The target is an inducible methylated-DNA--protein-cysteine methyltransferase from the Bacteroidota/Chlorobiota group, or possibly one domain of it. Its site is mostly helical, mixing aromatic side chains with polar and positively charged ones, and extends onto nearby loop residues.

Target sequence: MEEQDFYQKVYDVTRQIPLGRVTTYGSIAKFIGAPQSARVVGYALNASHGLPDVPAHRVVNRKGLLTGRHHFATPDLMEKRLKKEGVKVENNQIINFKKYLWQPEQH

Starting design, a 78-residue minibinder: MEFTEEDRRIISIIESFGESMKPAVFEYLREKGYSEEEAEELLRELQEKLDRARSGKQYMRAFDEWFGRKVSFFDELF

The two are predicted to dock like this:
């Protein structure tokens, strides 16, 4: 197992998500070798909002719900950022989720 | 009781997450039929369990167990 701390691995993968694309907490967890740690990925991303280069708004749950929205400055900010990037969102849910879904490299 | 640097980091991260979620958790508890006083008591119960933690891992475990038991939407957040 790499000695790089878990939270740094989460942030590094999150930085790779392209503009206009999204991924899931579980996909990040699987990619960094901790497939049962989606919850801890969520904790790490909430702590990233002081880091302007981590696009936490591009991470959603496995159903495409913007469940991370509670950690943004206003309840609608996550949705606004995604819409600005061309992602269709209604009622805190990504529309046509598969269209926007991005996966870290598979190994 | 002294926490290591890693313990303090874990606790800080979990505290930040918990603070962000409090309004949603409170609203959830009220929707489930808990009075305002009952919801406050449940959140105080969480704090008491967190205060007893002797490490970052114990803190996270107490947090996860309370949320998993008391907040059914918690599993769907991720």
């Amino acid at each position: 197992m790499e000695e790089q701390d878990f939270y740094q691995k989460v942030y590094d993968v999150t930085r790779q998500i392209p503009l206009g694309r999204v991924t899931t907490y579980g996909s990040i967890a699987k990619f960094i070798g901790a497939p049962q740690s989606a919850r801890v990925v969520g904790y790490a991303l909430n702590a990233s909002h002081g880091l302007p280069d981590v696009p936490a708004h591009r991470v959603v749950n496995r159903k495409g719900l913007l469940t991370g929205r509670h950690h943004f400055a206003t309840p609608d900010l996550m949705e606004k950022r995604l819409k600005k990037e061309g992602v269709k969102v209604e009622n805190n849910q990504i529309i046509n989720f598969k269209k926007y879904l991005w996966q870290p490299e598979q190994h | 009781m002294e926490f290591t640097e890693e313990d303090r980091r874990i606790i800080s991260i979990i505290e930040s997450f918990g603070e962000s979620m409090k309004p949603a958790v409170f609203e959830y508890l009220r929707e489930k039929g808990y009075s305002e006083e009952e919801a406050e008591e449940l959140l105080r119960e969480l704090q008491e369990k967190l205060d007893r933690a002797r490490s970052g891992k114990q803190y996270m475990r107490a947090f996860d167990e309370w949320f998993g038991r008391k907040v059914s939407f918690f599993d769907e957040l991720f």

At the outset, the binder's first helix lies along target Tyr7, Tyr43, Asn46, Ala47, His70 and His71. Its third helix meets target Val40 and Tyr43, while its fourth helix and tail reach the region around target Tyr25, Arg39, Asn61 and Thr67. All structures and effects on binding described here are computed predictions, not measurements.

## Mutant 1: positions 13, 16, 27 and 66

The first mutant is Ile13Ala+Ser16Asn+Glu27Arg+Trp66Phe. Binder Ile13 rests against target Tyr7, Tyr43 and Ala47, and Ser16 hydrogen-bonds to target Asn46; the other two have no lasting contact. Introducing these edits sharply lowers predicted binding, so the starting design stays. No reliable bound structure emerges. Shrinking Ile13 may leave a hydrophobic gap, but the four effects cannot be separated.

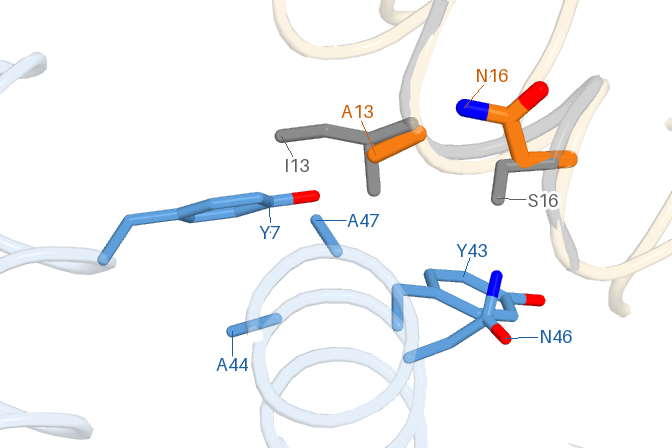
Ile13Ala+Ser16Asn, with old side chains in gray, new ones in orange, and target Tyr7, Tyr43, Asn46 and Ala47 in blue. These views use one predicted model apiece and draw its polar contacts as dashes; the text counts only contacts that most of the models share.

## Mutant 2: positions 76 and 77

Glu76His+Leu77Tyr alters the fourth helix. Binder Glu76 and Leu77 make backbone hydrogen bonds to target Asn61 and Thr67, respectively, and the leucine also leans on that threonine. Introduced into the binder, the pair gives a badly compromised predicted affinity and is dropped. The binder's placement becomes uncertain, perhaps because one or both rings disturb this closely fitted stretch.

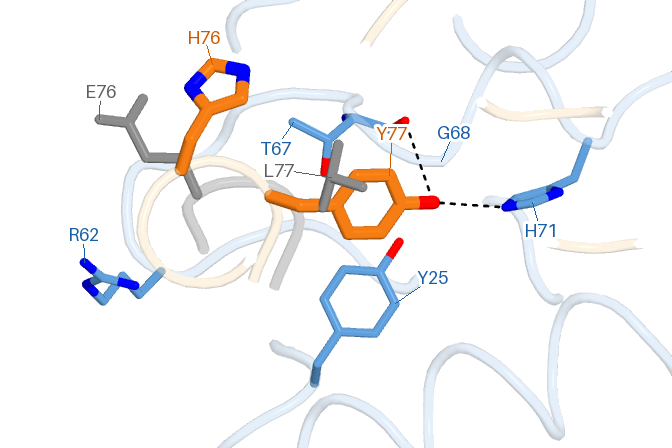
Glu76His+Leu77Tyr near target Tyr25, Arg62, Thr67 and His71.

## Mutant 3: position 74

Phe74Tyr adds a hydroxyl to a binder ring lying against target Arg39 and Tyr43. Computationally, this mutant binds less well than the starting design and is set aside. The tyrosine still touches target Arg39, but now hydrogen-bonds to Tyr43 instead of packing against it. The new bond apparently does not repay the lost nonpolar contact.

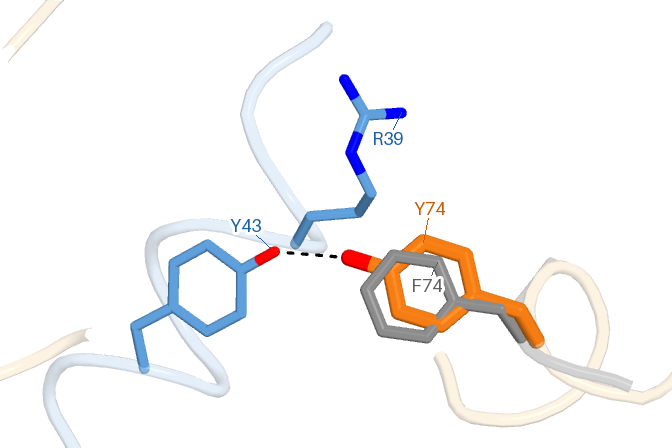
Phe74Tyr beside target Arg39 and Tyr43.

## Mutant 4: positions 20 and 77

Ser20Lys+Leu77Gly replaces a serine that hydrogen-bonds to target Asn46 and His71, and the leucine on target Thr67. The thing to know about this pair is that it greatly weakens the predicted interaction. It yields no dependable complex and is discarded. Lysine may be too long to reproduce serine's bonds, while glycine gives up packing and could loosen the helix.

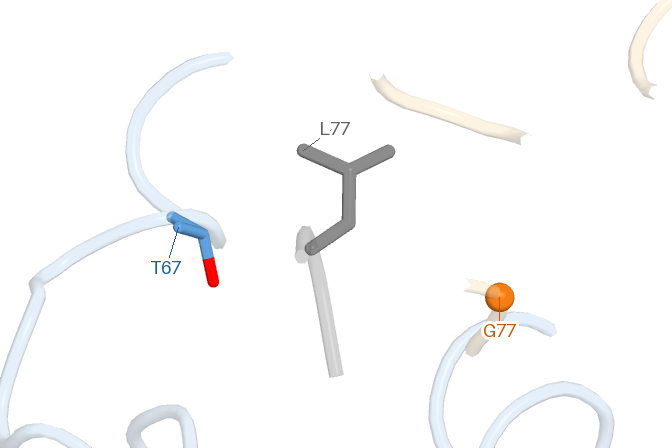
Leu77Gly, laid onto the earlier design's pose, next to target Thr67.

## Mutant 5: position 10

Ile10Thr changes a first-helix residue that only grazes target Tyr7. After this edit, the predicted affinity is higher. Binder Thr10 now hydrogen-bonds to that tyrosine. Threonine keeps a branched shape and adds a hydroxyl, so it probably gains a bond where there is little packing to lose. This mutant becomes the best design so far.

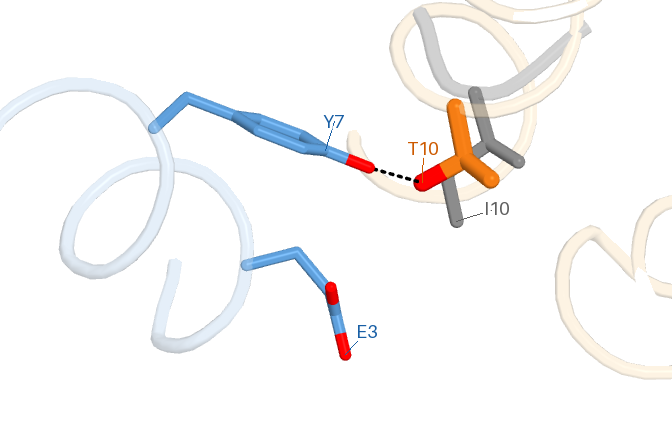
Ile10Thr with target Glu3 and Tyr7.

## Mutant 6: positions 60 and 64

Met60Glu+Asp64Trp edits the third helix. Binder Met60 covers target Val40 and Tyr43, while Asp64 now forms a salt bridge with target Arg39 and hydrogen-bonds to Tyr43. Introducing the pair is expected to lower binding steeply, and it is not kept. The bound arrangement is unresolved. Both edits plausibly mismatch their surroundings, one putting charge on a nonpolar patch and the other replacing a paired charge with bulk.

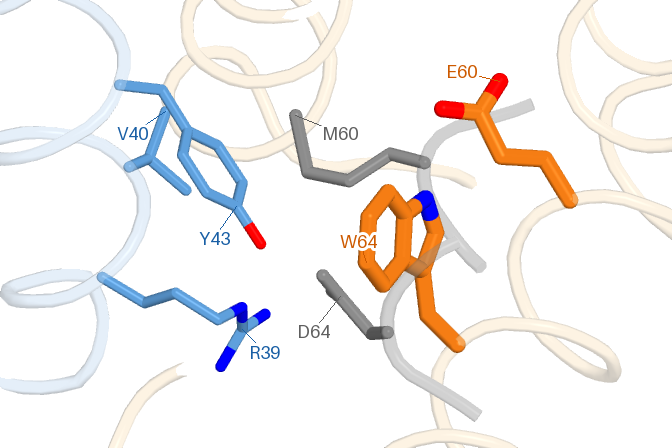
Met60Glu+Asp64Trp, laid onto the earlier design's pose, with target Arg39, Val40 and Tyr43.

## Mutant 7: position 78

Phe78Tyr modifies the binder's terminal residue, which nestles among target Tyr25, Ala38, Arg39 and Gly42. Introduced alone, it severely compromises predicted affinity, so phenylalanine stays. The binder can no longer be placed with confidence. Since the only addition is a hydroxyl, this pocket probably lacks either room or a bonding partner for it.

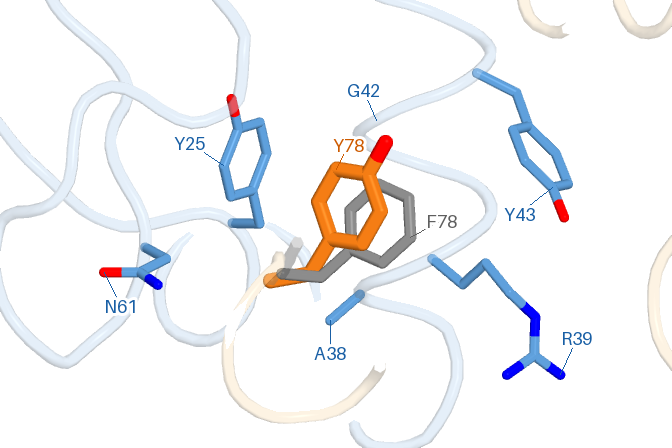
Phe78Tyr among target Tyr25, Ala38, Arg39 and Gly42.

## Mutant 8: positions 6, 13, 74 and 75

Next comes Glu6Arg+Ile13Asp+Phe74Gln+Asp75Gln. Binder Glu6 hydrogen-bonds to the backbone of target Glu3, close to its like charge, and Asp75 brushes target Arg62. Binder Ile13 and Phe74 both press on target Tyr43 and its neighbors. Computationally, this mutant binds far less favorably than the best design so far and is rejected. Its contacts cannot be read reliably, but making two hydrophobic contact residues polar is a likely cause.

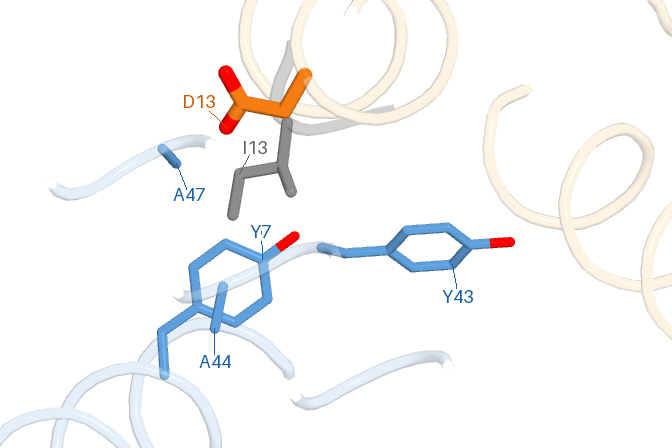
Ile13Asp facing target Tyr7, Tyr43, Ala44 and Ala47.

## Mutant 9: positions 14 and 24

Ile14Val+Ala24Val trims a first-helix residue touching target Tyr43 and enlarges one that scarcely reaches target His70. The thing to know is that the pair strengthens the modelled interaction. Binder Val14 retains its contact, and Val24 settles against target His70 as binder Met21 leaves it. A better fit at that histidine may explain the gain, though neither edit is tested alone. Both are carried forward.

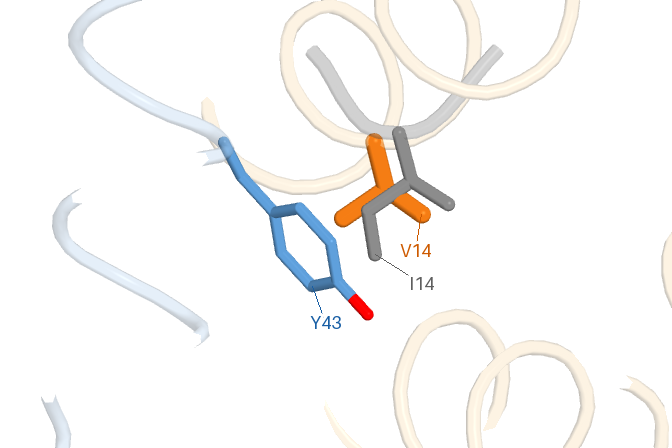
Ile14Val beside target Tyr43.

## Mutant 10: positions 17, 63, 76 and 78

Phe17Ala+Phe63Met+Glu76Asp+Phe78Met removes three rings and shortens an acid. Binder Phe17 touches target Tyr43, Asn46 and His71, Phe63 meets target Tyr43, Glu76 makes its backbone bond to target Asn61, and Phe78 fills the pocket by target Tyr25. After these edits, predicted affinity is much lower, and the mutant is dropped. No trustworthy complex results. Lost aromatic packing is a reasonable explanation, without singling out one position.

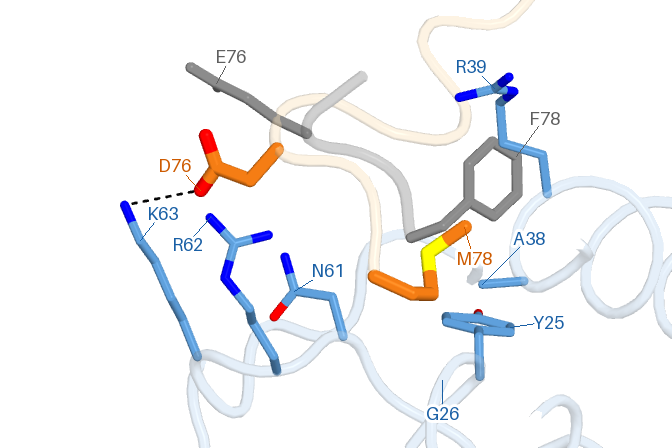
Glu76Asp+Phe78Met near target Tyr25, Ala38, Arg39, Asn61 and Arg62.

## Mutant 11: position 49

Lys49Glu reverses a charge on the binder's second helix, where lysine has no consistent contact with the target. Introducing it leaves predicted binding essentially intact. Glutamate finds no partner on the target either, which probably explains the indifference. The edit is not adopted.

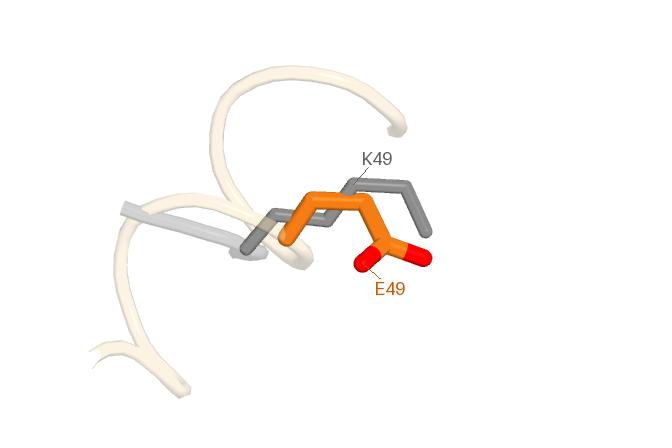
Lys49Glu, with no target residue close enough to draw.

## Mutant 12: positions 16 and 20

Ser16Gln+Ser20Leu replaces two binder serines that hydrogen-bond to target Asn46, the second also bonding to target His71. Introduced together, the edits reduce predicted affinity, so the serines stay. Binder Gln16 lies against target Ala47 and Leu20 against target His70 and His71, but the hydrogen bonds are gone. Binder Met21, Val24 and Phe74 also lose contact with target His71, His70 and Tyr43, respectively. The larger side chains may be nudging the binder out of its seat.

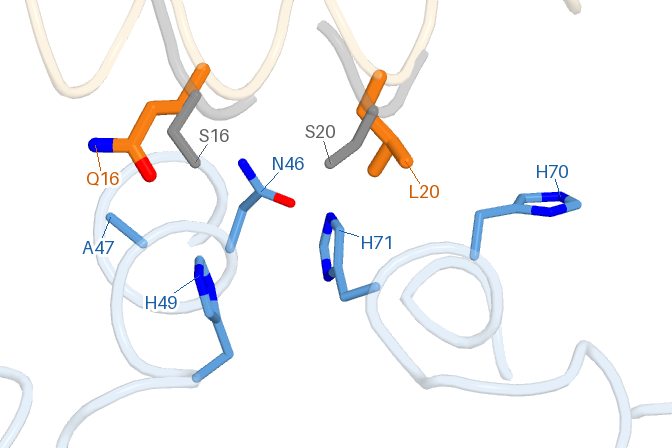
Ser16Gln+Ser20Leu with target Asn46, Ala47, His70 and His71.

## Mutant 13: positions 6, 68, 71 and 76

Of the binder residues changed in Glu6Ser+Gly68Gln+Val71Ile+Glu76Asp, only Glu76 has a steady contact at this stage, its backbone bond to target Asn61. Computationally, this mutant binds more favorably than the best design so far, and all four edits are kept. Binder Asp76 preserves the bond and adds a salt bridge to target Arg62. Binder Ser6 and Gln68 just skim target Glu3 and Arg39, respectively, and Ile71 makes no lasting contact. The shorter acid may position its charge better, although its contribution is not isolated.

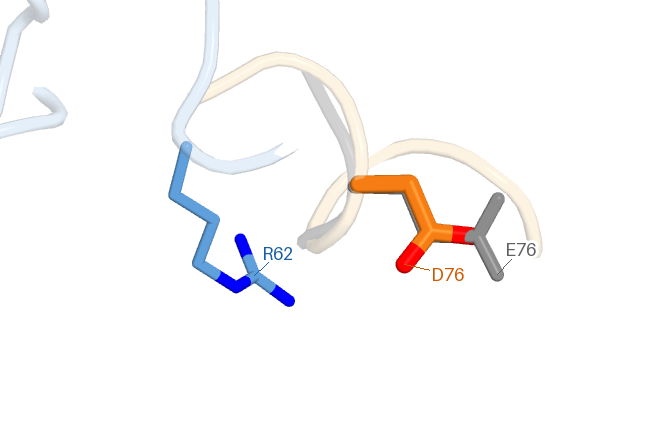
Glu76Asp beside target Arg62.

## Mutant 14: positions 10, 17, 74 and 78

Thr10Arg+Phe17Leu+Phe74Val+Phe78Ile replaces the threonine bonded to target Tyr7, two rings on target Tyr43, and the ring in the pocket by target Tyr25. The thing to know about this set is that it drastically weakens the predicted interaction. It gives no convincing bound structure and is discarded. Aliphatic side chains may be poor substitutes for broad, flat rings, though the arginine could also be responsible.

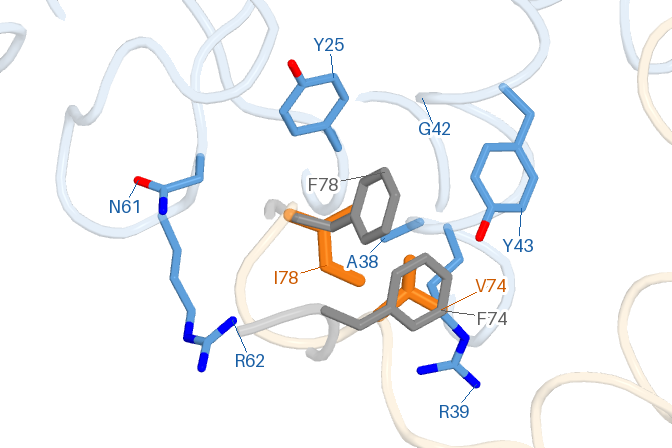
Phe74Val+Phe78Ile near target Tyr25, Ala38, Arg39, Gly42 and Tyr43.

## Mutant 15: positions 2 and 49

Glu2Asn+Lys49Glu changes two binder residues without stable target contacts. After these edits, predicted affinity is about the same, and neither is retained. The new side chains do not engage the target, which likely accounts for the result. Elsewhere, binder Ser20 regains a hydrogen bond to target His71, while Ser16 loses its backbone bond to target Asn46.

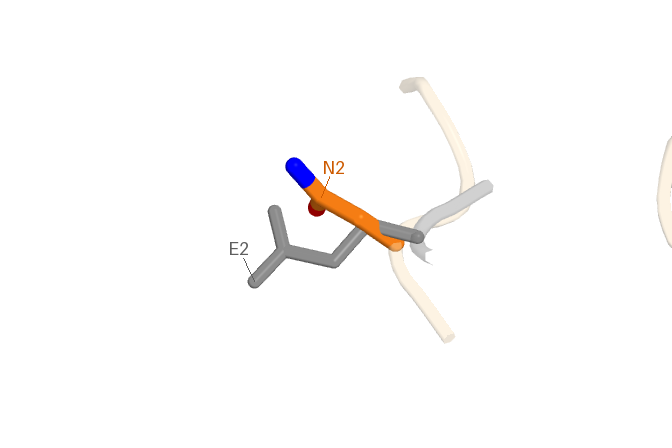
Glu2Asn, with no target residue near enough to show.

## Mutant 16: position 10

Thr10Phe puts a ring in place of the binder threonine that hydrogen-bonds to target Tyr7. Introducing it is predicted to lower binding greatly, so threonine stays. The binder's position is left uncertain. Losing the bond seems an incomplete explanation, because the original isoleucine also lacks it and still docks; phenylalanine is probably too bulky here.

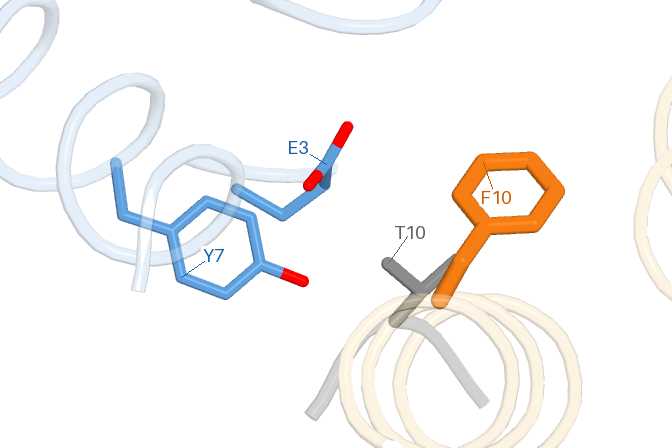
Thr10Phe with target Glu3 and Tyr7.

## Mutant 17: position 74

Phe74Glu swaps the binder ring on target Arg39 and Tyr43 for an acid. Introduced into the binder, it gives a far poorer predicted affinity and is rejected. Glutamate might seem a natural partner for arginine, but no credible complex forms. As with tyrosine at this position, a polar group apparently cannot replace nonpolar packing.

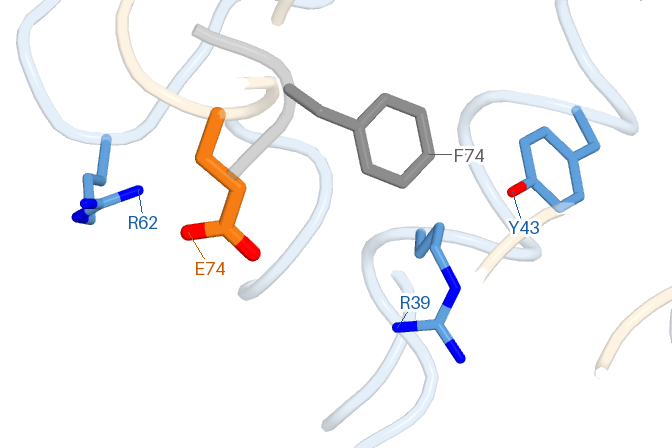
Phe74Glu, laid onto the earlier design's pose, near target Arg39, Tyr43 and Arg62.

## Mutant 18: positions 20 and 76

Ser20Glu+Asp76Leu replaces a serine that bonds to target Asn46 and touches His71, and the aspartate paired with target Arg62. Computationally, this mutant binds less favorably than the best design so far and is not kept. Binder Glu20 still touches target His71, but neither it nor binder Ser16 bonds to target Asn46. Binder Leu76 keeps the backbone bond to target Asn61 without the salt bridge. Either polar loss could explain the decline.

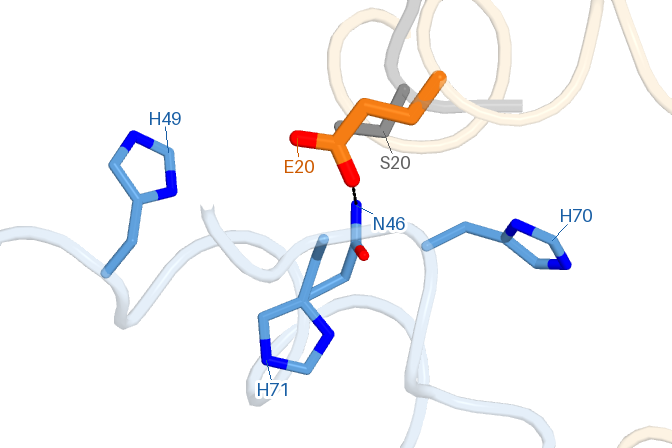
Ser20Glu with target Asn46, His49, His70 and His71.

## The resulting design

The best design overall is mutant 13, which carries Glu6Ser+Ile10Thr+Ile14Val+Ala24Val+Gly68Gln+Val71Ile+Glu76Asp. It is predicted to bind far better than the starting design, with a confidently modelled interface.

Final sequence: MEFTESDRRTISIVESFGESMKPVVFEYLREKGYSEEEAEELLRELQEKLDRARSGKQYMRAFDEWFQRKISFFDDLF

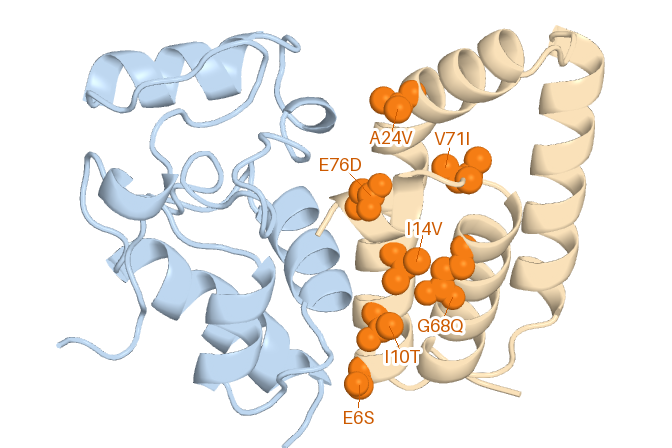
The whole final complex, with the target in pale blue, the binder in pale orange, and side chains that differ from the start as orange spheres.

## What this target wants

The predictions favor a hydrophobic cluster around target Tyr43, supplied by binder Ile13, Val14, Phe17, Met60, Phe63 and Phe74, with binder Phe78 in the pocket by target Tyr25. The case for phenylalanine is clearest at 74 and 78, where even tyrosine lowers predicted binding.

Around that core, they favor short polar side chains: Thr10 for target Tyr7, Ser16 and Ser20 for target Asn46, and Asp64 and Asp76 for target Arg39 and Arg62. Binder Val24 and Leu77 add packing against target His70 and Thr67. Among these, only Thr10 is supported by single edits.

They disfavor charge in the hydrophobic cluster, bulk at binder positions 10, 16 and 20, and trading established packing for a hydrogen bond. Changing charges away from the site, at binder positions 2 and 49, offers no predicted gain.